# Shaping a helical minibinder against MraZ

This site on MraZ, a transcriptional regulator from Bacillota, mixes greasy and polar chemistry. Aromatic and aliphatic side chains lie among charged groups and loop backbone, so a binder has to cover nonpolar surface without leaving buried polar atoms short of hydrogen bonds.

Target sequence: MALLLGQYVHNMDPKNRLFIPSSLRDELGQKFVLCTPPNGEKCLFGYAVADWQELAEKVNGQPTGRDLTLRQRFTYLNVDTVTHDSQGRITIKNSFCEYAGLEREVFILGAGRRMEIWDLAAWNRMLEAAKANNEFPAYDFPF

Starting binder, 73 residues: SPILEMIRQMFQEQREELLEAYHQEYQRRRQEGKDRGASEEELAAIHDEVKSAYIPAAMSLDLQEFRALAANQ

Structures and shifts in binding alike are computed, and none has been checked by measurement. Each candidate is made from the baseline, the best design so far. Changes are always in the binder, and the partners they contact are in the target.

## Y22F, Y54L and L63F

On helix 1, binder Tyr22 touches target Leu5 and Phe141 and hydrogen-bonds to the Gly6 and Gly110 backbone. On helix 2, Tyr54 rests on Phe141, and Leu63 on Glu41, Met126 and Phe136. The predicted effect on binding is negative.

The binder shifts: Phe22 meets Phe143, Leu54 meets Leu5 and Phe141, and Phe63 trades Glu41 for Trp123. Losing the Tyr22 hydroxyl may release an anchor, though no change is isolated.

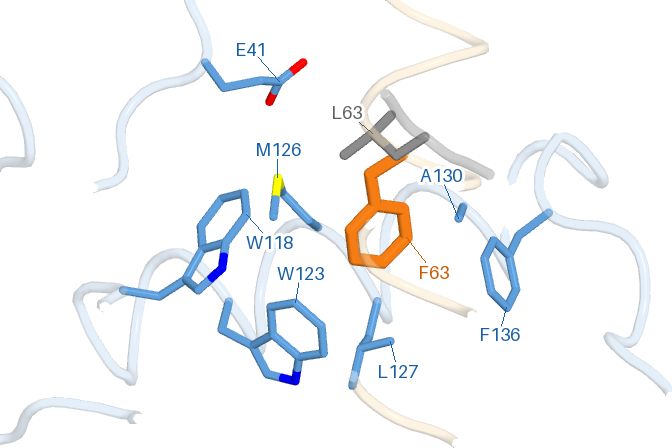
L63F near target Trp123, Met126 and Phe136, with the old side chain gray, the new one orange and target residues blue. The close-ups each come from a single predicted structure, whose polar contacts are dashed; only those that persist from model to model count as bonds in the text.

## L19T and H23G

In helix 1, Leu19 covers target Phe141 and Phe143, and His23 touches Phe143. Against the baseline, this candidate roughly ties on predicted affinity and is not kept.

Thr19 lies against Pro142, while Gly23 only grazes the two rings. The original contacts may contribute little here, or the new one may compensate.

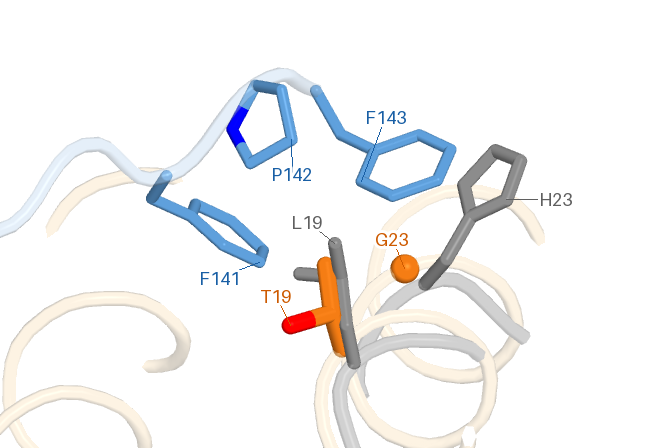
L19T and H23G beside target Phe141, Pro142 and Phe143.

## Y26W, S52V and L63V

Tyr26 in helix 1 contacts target Phe141 and Phe143. In helix 2, the Ser52 backbone bonds to Gln7, and Leu63 meets Glu41, Met126 and Phe136. The prediction flags this candidate as probably looser than the baseline.

Val52 retains the backbone bond, but Trp26 keeps only Phe143 and Val63 only Met126. Valine may be too short to span the patch that leucine covers.

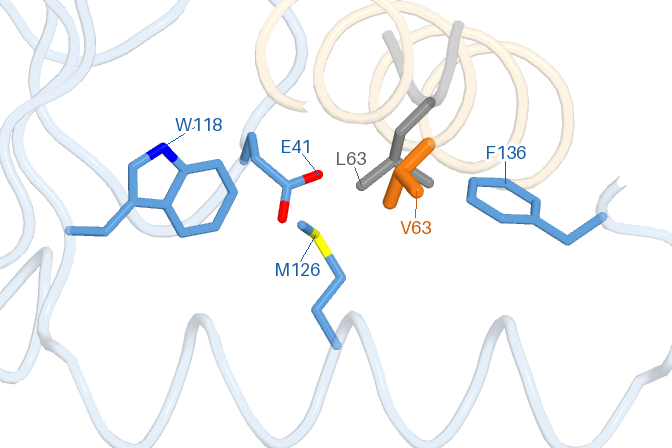
L63V among target Glu41, Met126 and Phe136.

## E17D and N72I

Glu17 in helix 1 and Asn72 in helix 2 merely brush target Arg113 and Arg71, respectively. The computed binding outlook is strongly negative.

Asp17 still brushes Arg113, and Ile72 has no lasting partner. The contacts do not explain so large a drop, although aspartate's low helix propensity could contribute.

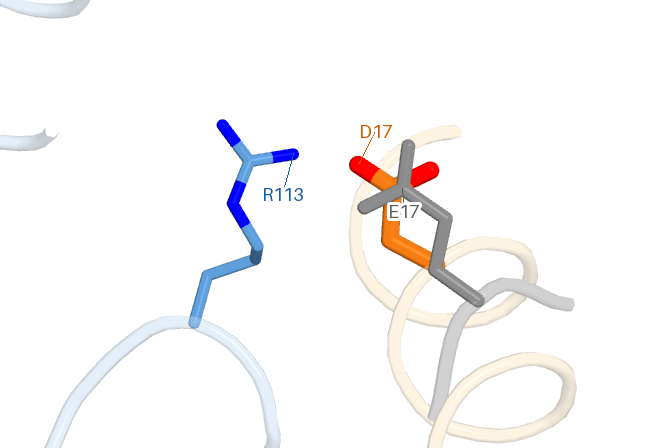
E17D beside target Arg113.

## Y54E and R67K

On helix 2, Tyr54 lies against target Phe141, and Arg67 forms a salt bridge with Glu41. Swapping in this pair is expected to leave a much weaker binder.

No reliable bound arrangement emerges, so new contacts cannot be read. A carboxylate probably suits the phenylalanine surface poorly, and lysine keeps arginine's charge without its broad hydrogen-bonding group.

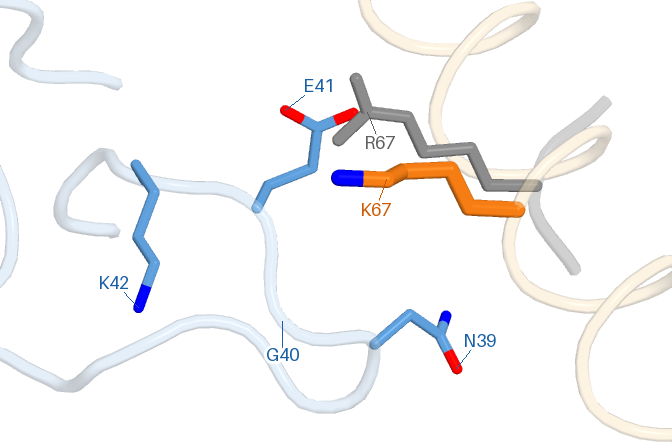
R67K near target Asn39, Gly40 and Glu41.

## M10E, Y54L and P56T

Met10 in helix 1 has no stable partner, while in helix 2 Tyr54 touches target Phe141 and Pro56 touches Trp123. The predicted effect on binding is strongly positive, and all three changes enter the baseline.

Thr56 hydrogen-bonds to Gln7 and nestles against Phe107, Leu109 and Trp123. Leu54 reaches both Phe141 and Phe143, while Glu10 remains unengaged. Threonine's hydroxyl and methyl plausibly suit this mixed surface, and replacing proline restores a backbone NH to the helix. Credit cannot be assigned singly, and Y54L also appears in an earlier losing candidate.

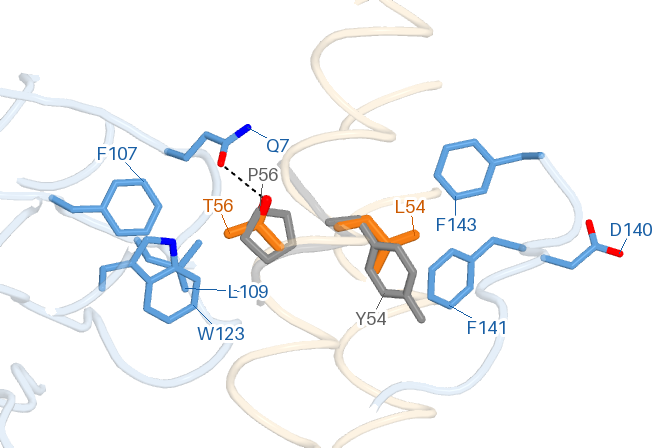
P56T and Y54L with target Gln7, Phe107, Leu109, Trp123, Phe141 and Phe143.

## D62E, L63S and A68E

Along helix 2, Asp62 hydrogen-bonds to target Tyr139, Leu63 sits on Met126 and Phe136, and Ala68 skims Asn39. Against the baseline, this candidate loses heavily on predicted affinity.

Glu62 keeps its bond and Glu68 gains a salt bridge to Arg71, but Ser63 hardly reaches the target. Binder Ile55 and Met59 also lose Tyr139. The lost nonpolar packing probably outweighs the new charge pair.

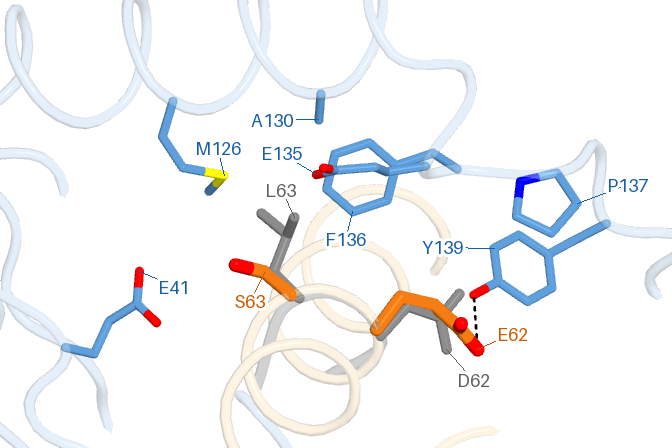
L63S and D62E near target Met126, Phe136 and Tyr139.

## L54V and A68L

Binder Leu54 spans target Phe141 and Phe143, while Ala68 lies just within reach of Asn39. The prediction flags this pair as probably much looser than the baseline.

Leu68 now leans on Asn39, but Val54 loses Phe143, as does binder Leu19. Valine is shorter and branches next to the backbone, which may loosen the packing around the target's tail.

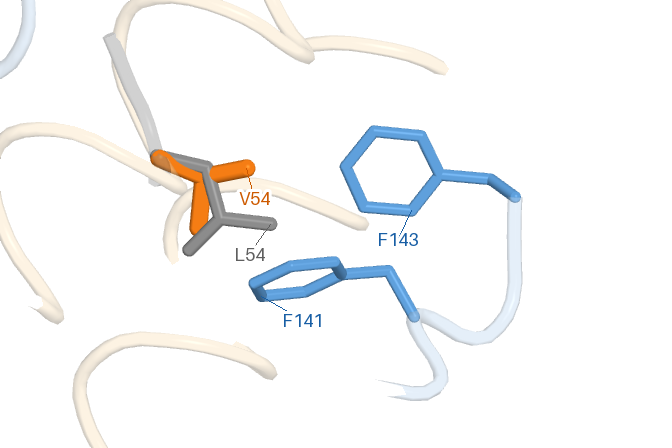
L54V beside target Phe141 and Phe143.

## Y22D, L54I and R67F

Binder Tyr22 touches target Leu5 and bonds to Gly6 and Gly110, Leu54 contacts Phe141 and Phe143, and Arg67 pairs with Glu41. The computed binding outlook is strongly negative.

The binder cannot be placed with confidence. Removing both the tyrosine and the arginine's charge plausibly undoes two separate attachments, while isoleucine's part is unknown.

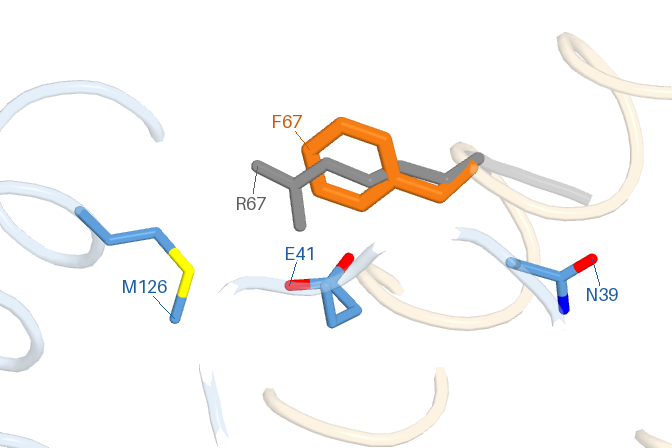
R67F, laid onto the earlier design's pose, near target Asn39, Glu41 and Met126.

## A53L and D62W

In helix 2, Ala53 fits against target Gly6 and Gln7, and Asp62 bonds to Tyr139. Swapping in these larger residues is predicted to weaken binding greatly.

Leu53 contacts Gln7 but not Gly6, and Trp62 exchanges the hydrogen bond for packing against Glu135 and Pro137. Binder Ser52 loses its Gln7 bond and Thr56 loses Leu109, suggesting that bulk at position 53 disturbs its neighbors.

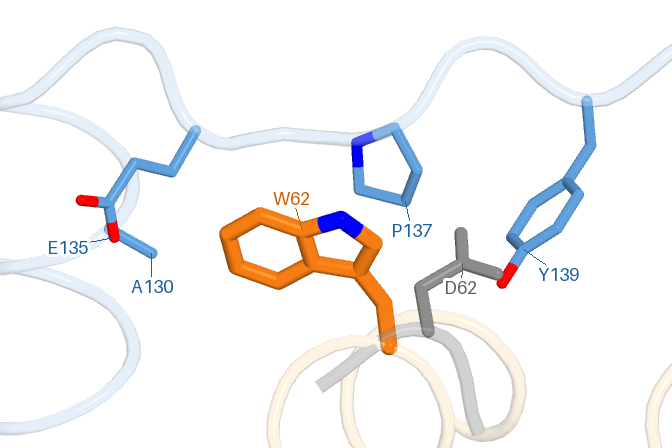
D62W among target Glu135, Pro137 and Tyr139.

## L19T, H23G and A53F

Binder Leu19 covers target Phe141 through Phe143, His23 touches Phe143, and Ala53 meets Gly6 and Gln7. The modelled effect on binding is negative.

Thr19 keeps only Pro142, and Gly23 makes scant contact. Phe53 retains both partners, yet the Ser52 bond to Gln7 and the Thr56 contact with Leu109 disappear again. Since L19T and H23G are about neutral on the starting design, A53F is the likelier cause.

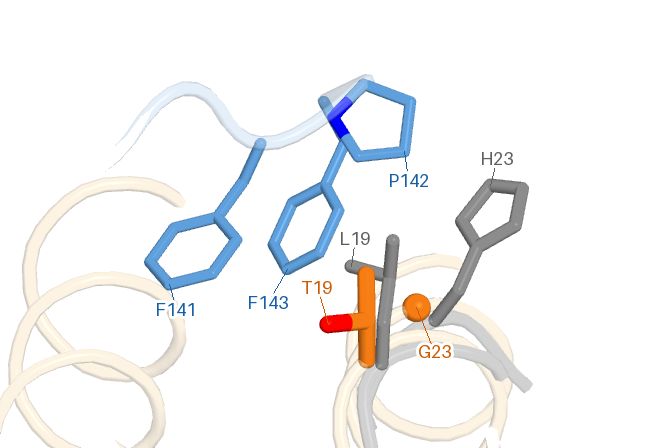
L19T and H23G facing target Phe141, Pro142 and Phe143.

## K51R and F66K

In helix 2, Lys51 hydrogen-bonds to the backbone of target Phe143, and Phe66 grazes Glu135. Against the baseline, this candidate wins on predicted affinity, and both changes are carried forward.

Arg51 bonds to the backbone of both Tyr139 and Phe143, while Lys66 lies along Glu135 and bonds to its backbone. These long hydrogen-bond donors probably help pin the target's tail, though their shares cannot be separated.

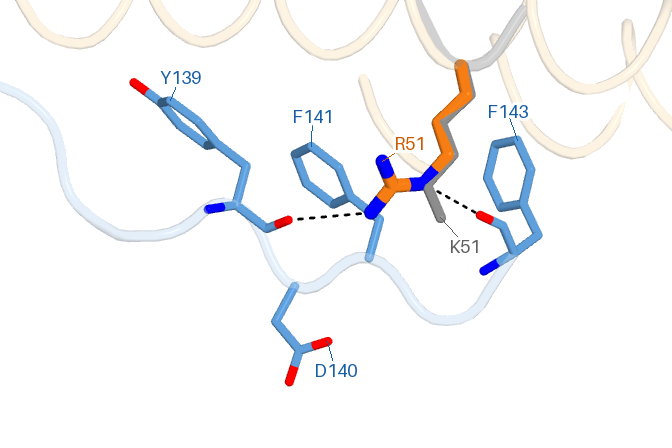
K51R beside target Tyr139, Asp140, Phe141 and Phe143.

## Q64R and K66H

Gln64 in helix 2 touches target Glu41 and Phe45 and hydrogen-bonds to Arg114 and Glu116, while Lys66 holds Glu135. The prediction flags this pair as probably looser than the baseline.

Arg64 gains salt bridges to Glu41 and Glu116 but brings positive charge close to Arg114, which loses its bond to binder Gln14. His66 scarcely reaches Glu135. Neutral glutamine may better suit a site holding both charges.

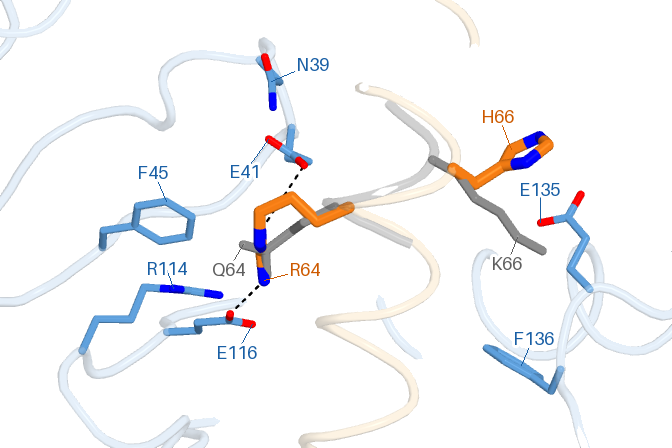
Q64R and K66H with target Glu41, Arg114, Glu116 and Glu135.

## L54Y and L63K

Binder Leu54 contacts target Phe141 and Phe143, and Leu63 covers Met126, Ala130 and Phe136. The computed binding outlook is negative.

Tyr54 keeps only Phe141. Lys63 retains Met126 and forms a salt bridge with Glu135, but gives up Ala130 and Phe136. Leucine appears to fit both nonpolar patches better.

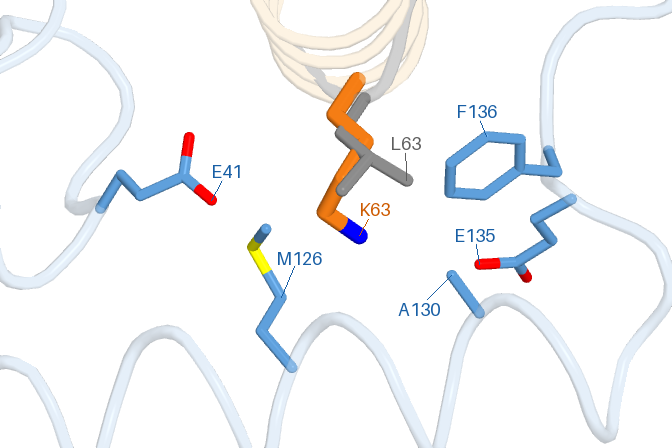
L63K among target Met126, Ala130, Glu135 and Phe136.

## Q14R, Y22M and R67K

In helix 1, Gln14 bonds to target Arg114, and Tyr22 to Gly6 and Gly110. Binder Arg67 touches Glu41 and bonds to the Asn39 and Gly40 backbone. Swapping in these three is expected to leave a much weaker binder.

The model finds no dependable placement. Methionine lacks tyrosine's hydroxyl, Arg14 may repel target Arg114, and lysine may not reproduce arginine's backbone bonds.

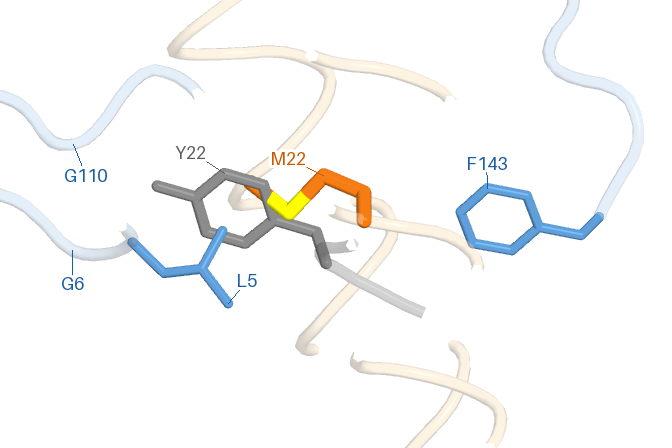
Y22M near target Leu5, Gly6 and Gly110.

## A58G and L61M

In helix 2, Ala58 tucks against target Tyr139 and Phe141, while Leu61 brushes Arg114. The predicted effect on binding is negative.

Gly58 only skims Tyr139, Met61 has no regular partner, and binder Arg51 loses its Tyr139 bond. Glycine probably costs both a well-placed methyl group and some helix stability.

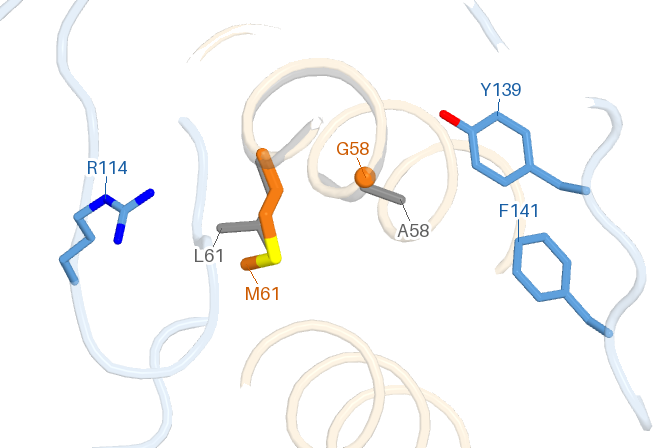
A58G and L61M with target Arg114, Tyr139 and Phe141.

## Y22F and R51F

Both original residues hydrogen-bond to target backbone, Tyr22 at Gly6 and Gly110, and Arg51 at Tyr139 and Phe143. Against the baseline, this candidate loses heavily on predicted affinity.

The complex is too uncertain to show contacts. Phenylalanine's side chain can make none of those bonds, which suggests that the polar tips matter at one or both positions.

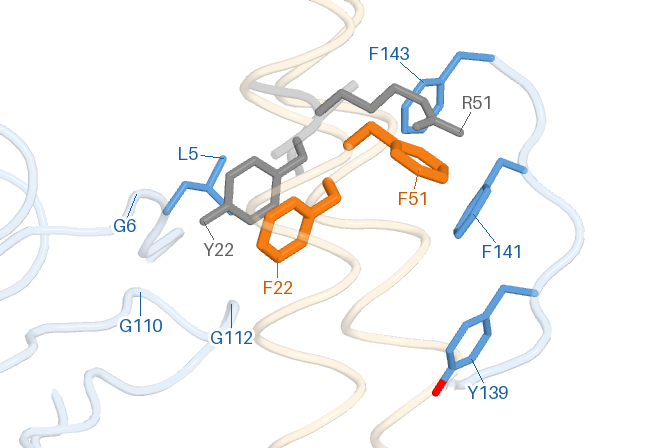
Y22F and R51F near target Gly6, Gly110, Tyr139 and Phe143.

## E10H, E25F and S52F

In helix 1, Glu10 has no settled contact and Glu25 rests on target Leu5. In helix 2, Ser52 bonds to Gln7. The prediction flags this candidate as probably much looser than the baseline.

His10 stays free, Phe25 keeps Leu5, and Phe52 touches Gln7 without bonding. Binder Arg51 and Ile55 lose their links to Tyr139, so the added bulk may disturb the wider fit.

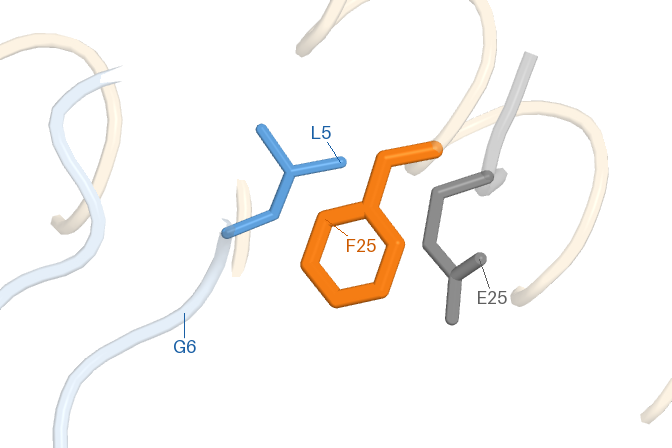
E25F beside target Leu5 and Gly6.

## E25V and A68E

Binder Glu25 lies against target Leu5, and Ala68 grazes Asn39. The computed binding outlook is strongly negative.

Val25 nearly loses Leu5, and Glu68 remains marginal at Asn39. Elsewhere, binder Ser60 loses Trp123 and Arg51 its Tyr139 bond. Valine's short reach may contribute, but the contacts only partly explain the drop.

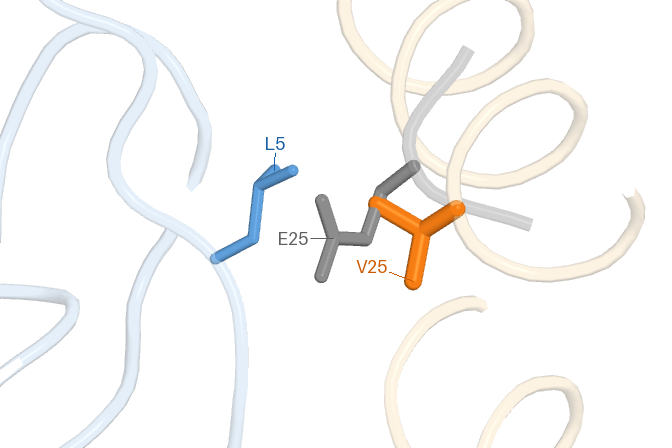
E25V beside target Leu5.

## What MraZ asks of a binder

The best design carries M10E, K51R, Y54L, P56T and F66K, and is predicted to bind far better than the start.

Its sequence: SPILEMIRQEFQEQREELLEAYHQEYQRRRQEGKDRGASEEELAAIHDEVRSALITAAMSLDLQEKRALAANQ

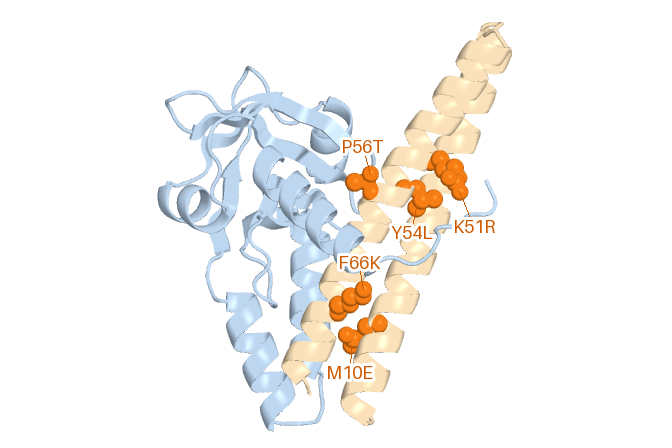
The whole final complex, with the target pale blue, the binder pale orange and side chains that differ from the start as orange spheres.

The predictions favor closely fitted nonpolar side chains along binder helix 2: Leu54 against target Phe141 and Phe143, Leu63 against Met126 and Phe136, and alanine at positions 53 and 58. Binder Ile55 and Met59 add packing at target Tyr139 but are never varied. Threonine at 56 appears to serve both target Gln7 and the greasy patch beside it.

They also favor hydrogen bonds to the target's loop backbone, supplied by binder Tyr22, Arg51, Lys66 and Arg67. Neutral Gln14 and Gln64 suit the surroundings of target Arg114, while binder Ser52 and Asp62 provide partners for Gln7 and Tyr139.

Because every candidate combines changes, these preferences are inferences. The predictions argue against replacing binder Tyr22 or Arg67, enlarging positions 52 or 53, shortening or charging the leucines at 54 and 63, and placing positive charge near target Arg114. Even peripheral changes can accompany large predicted losses, and a new salt bridge should not be expected to repay lost packing.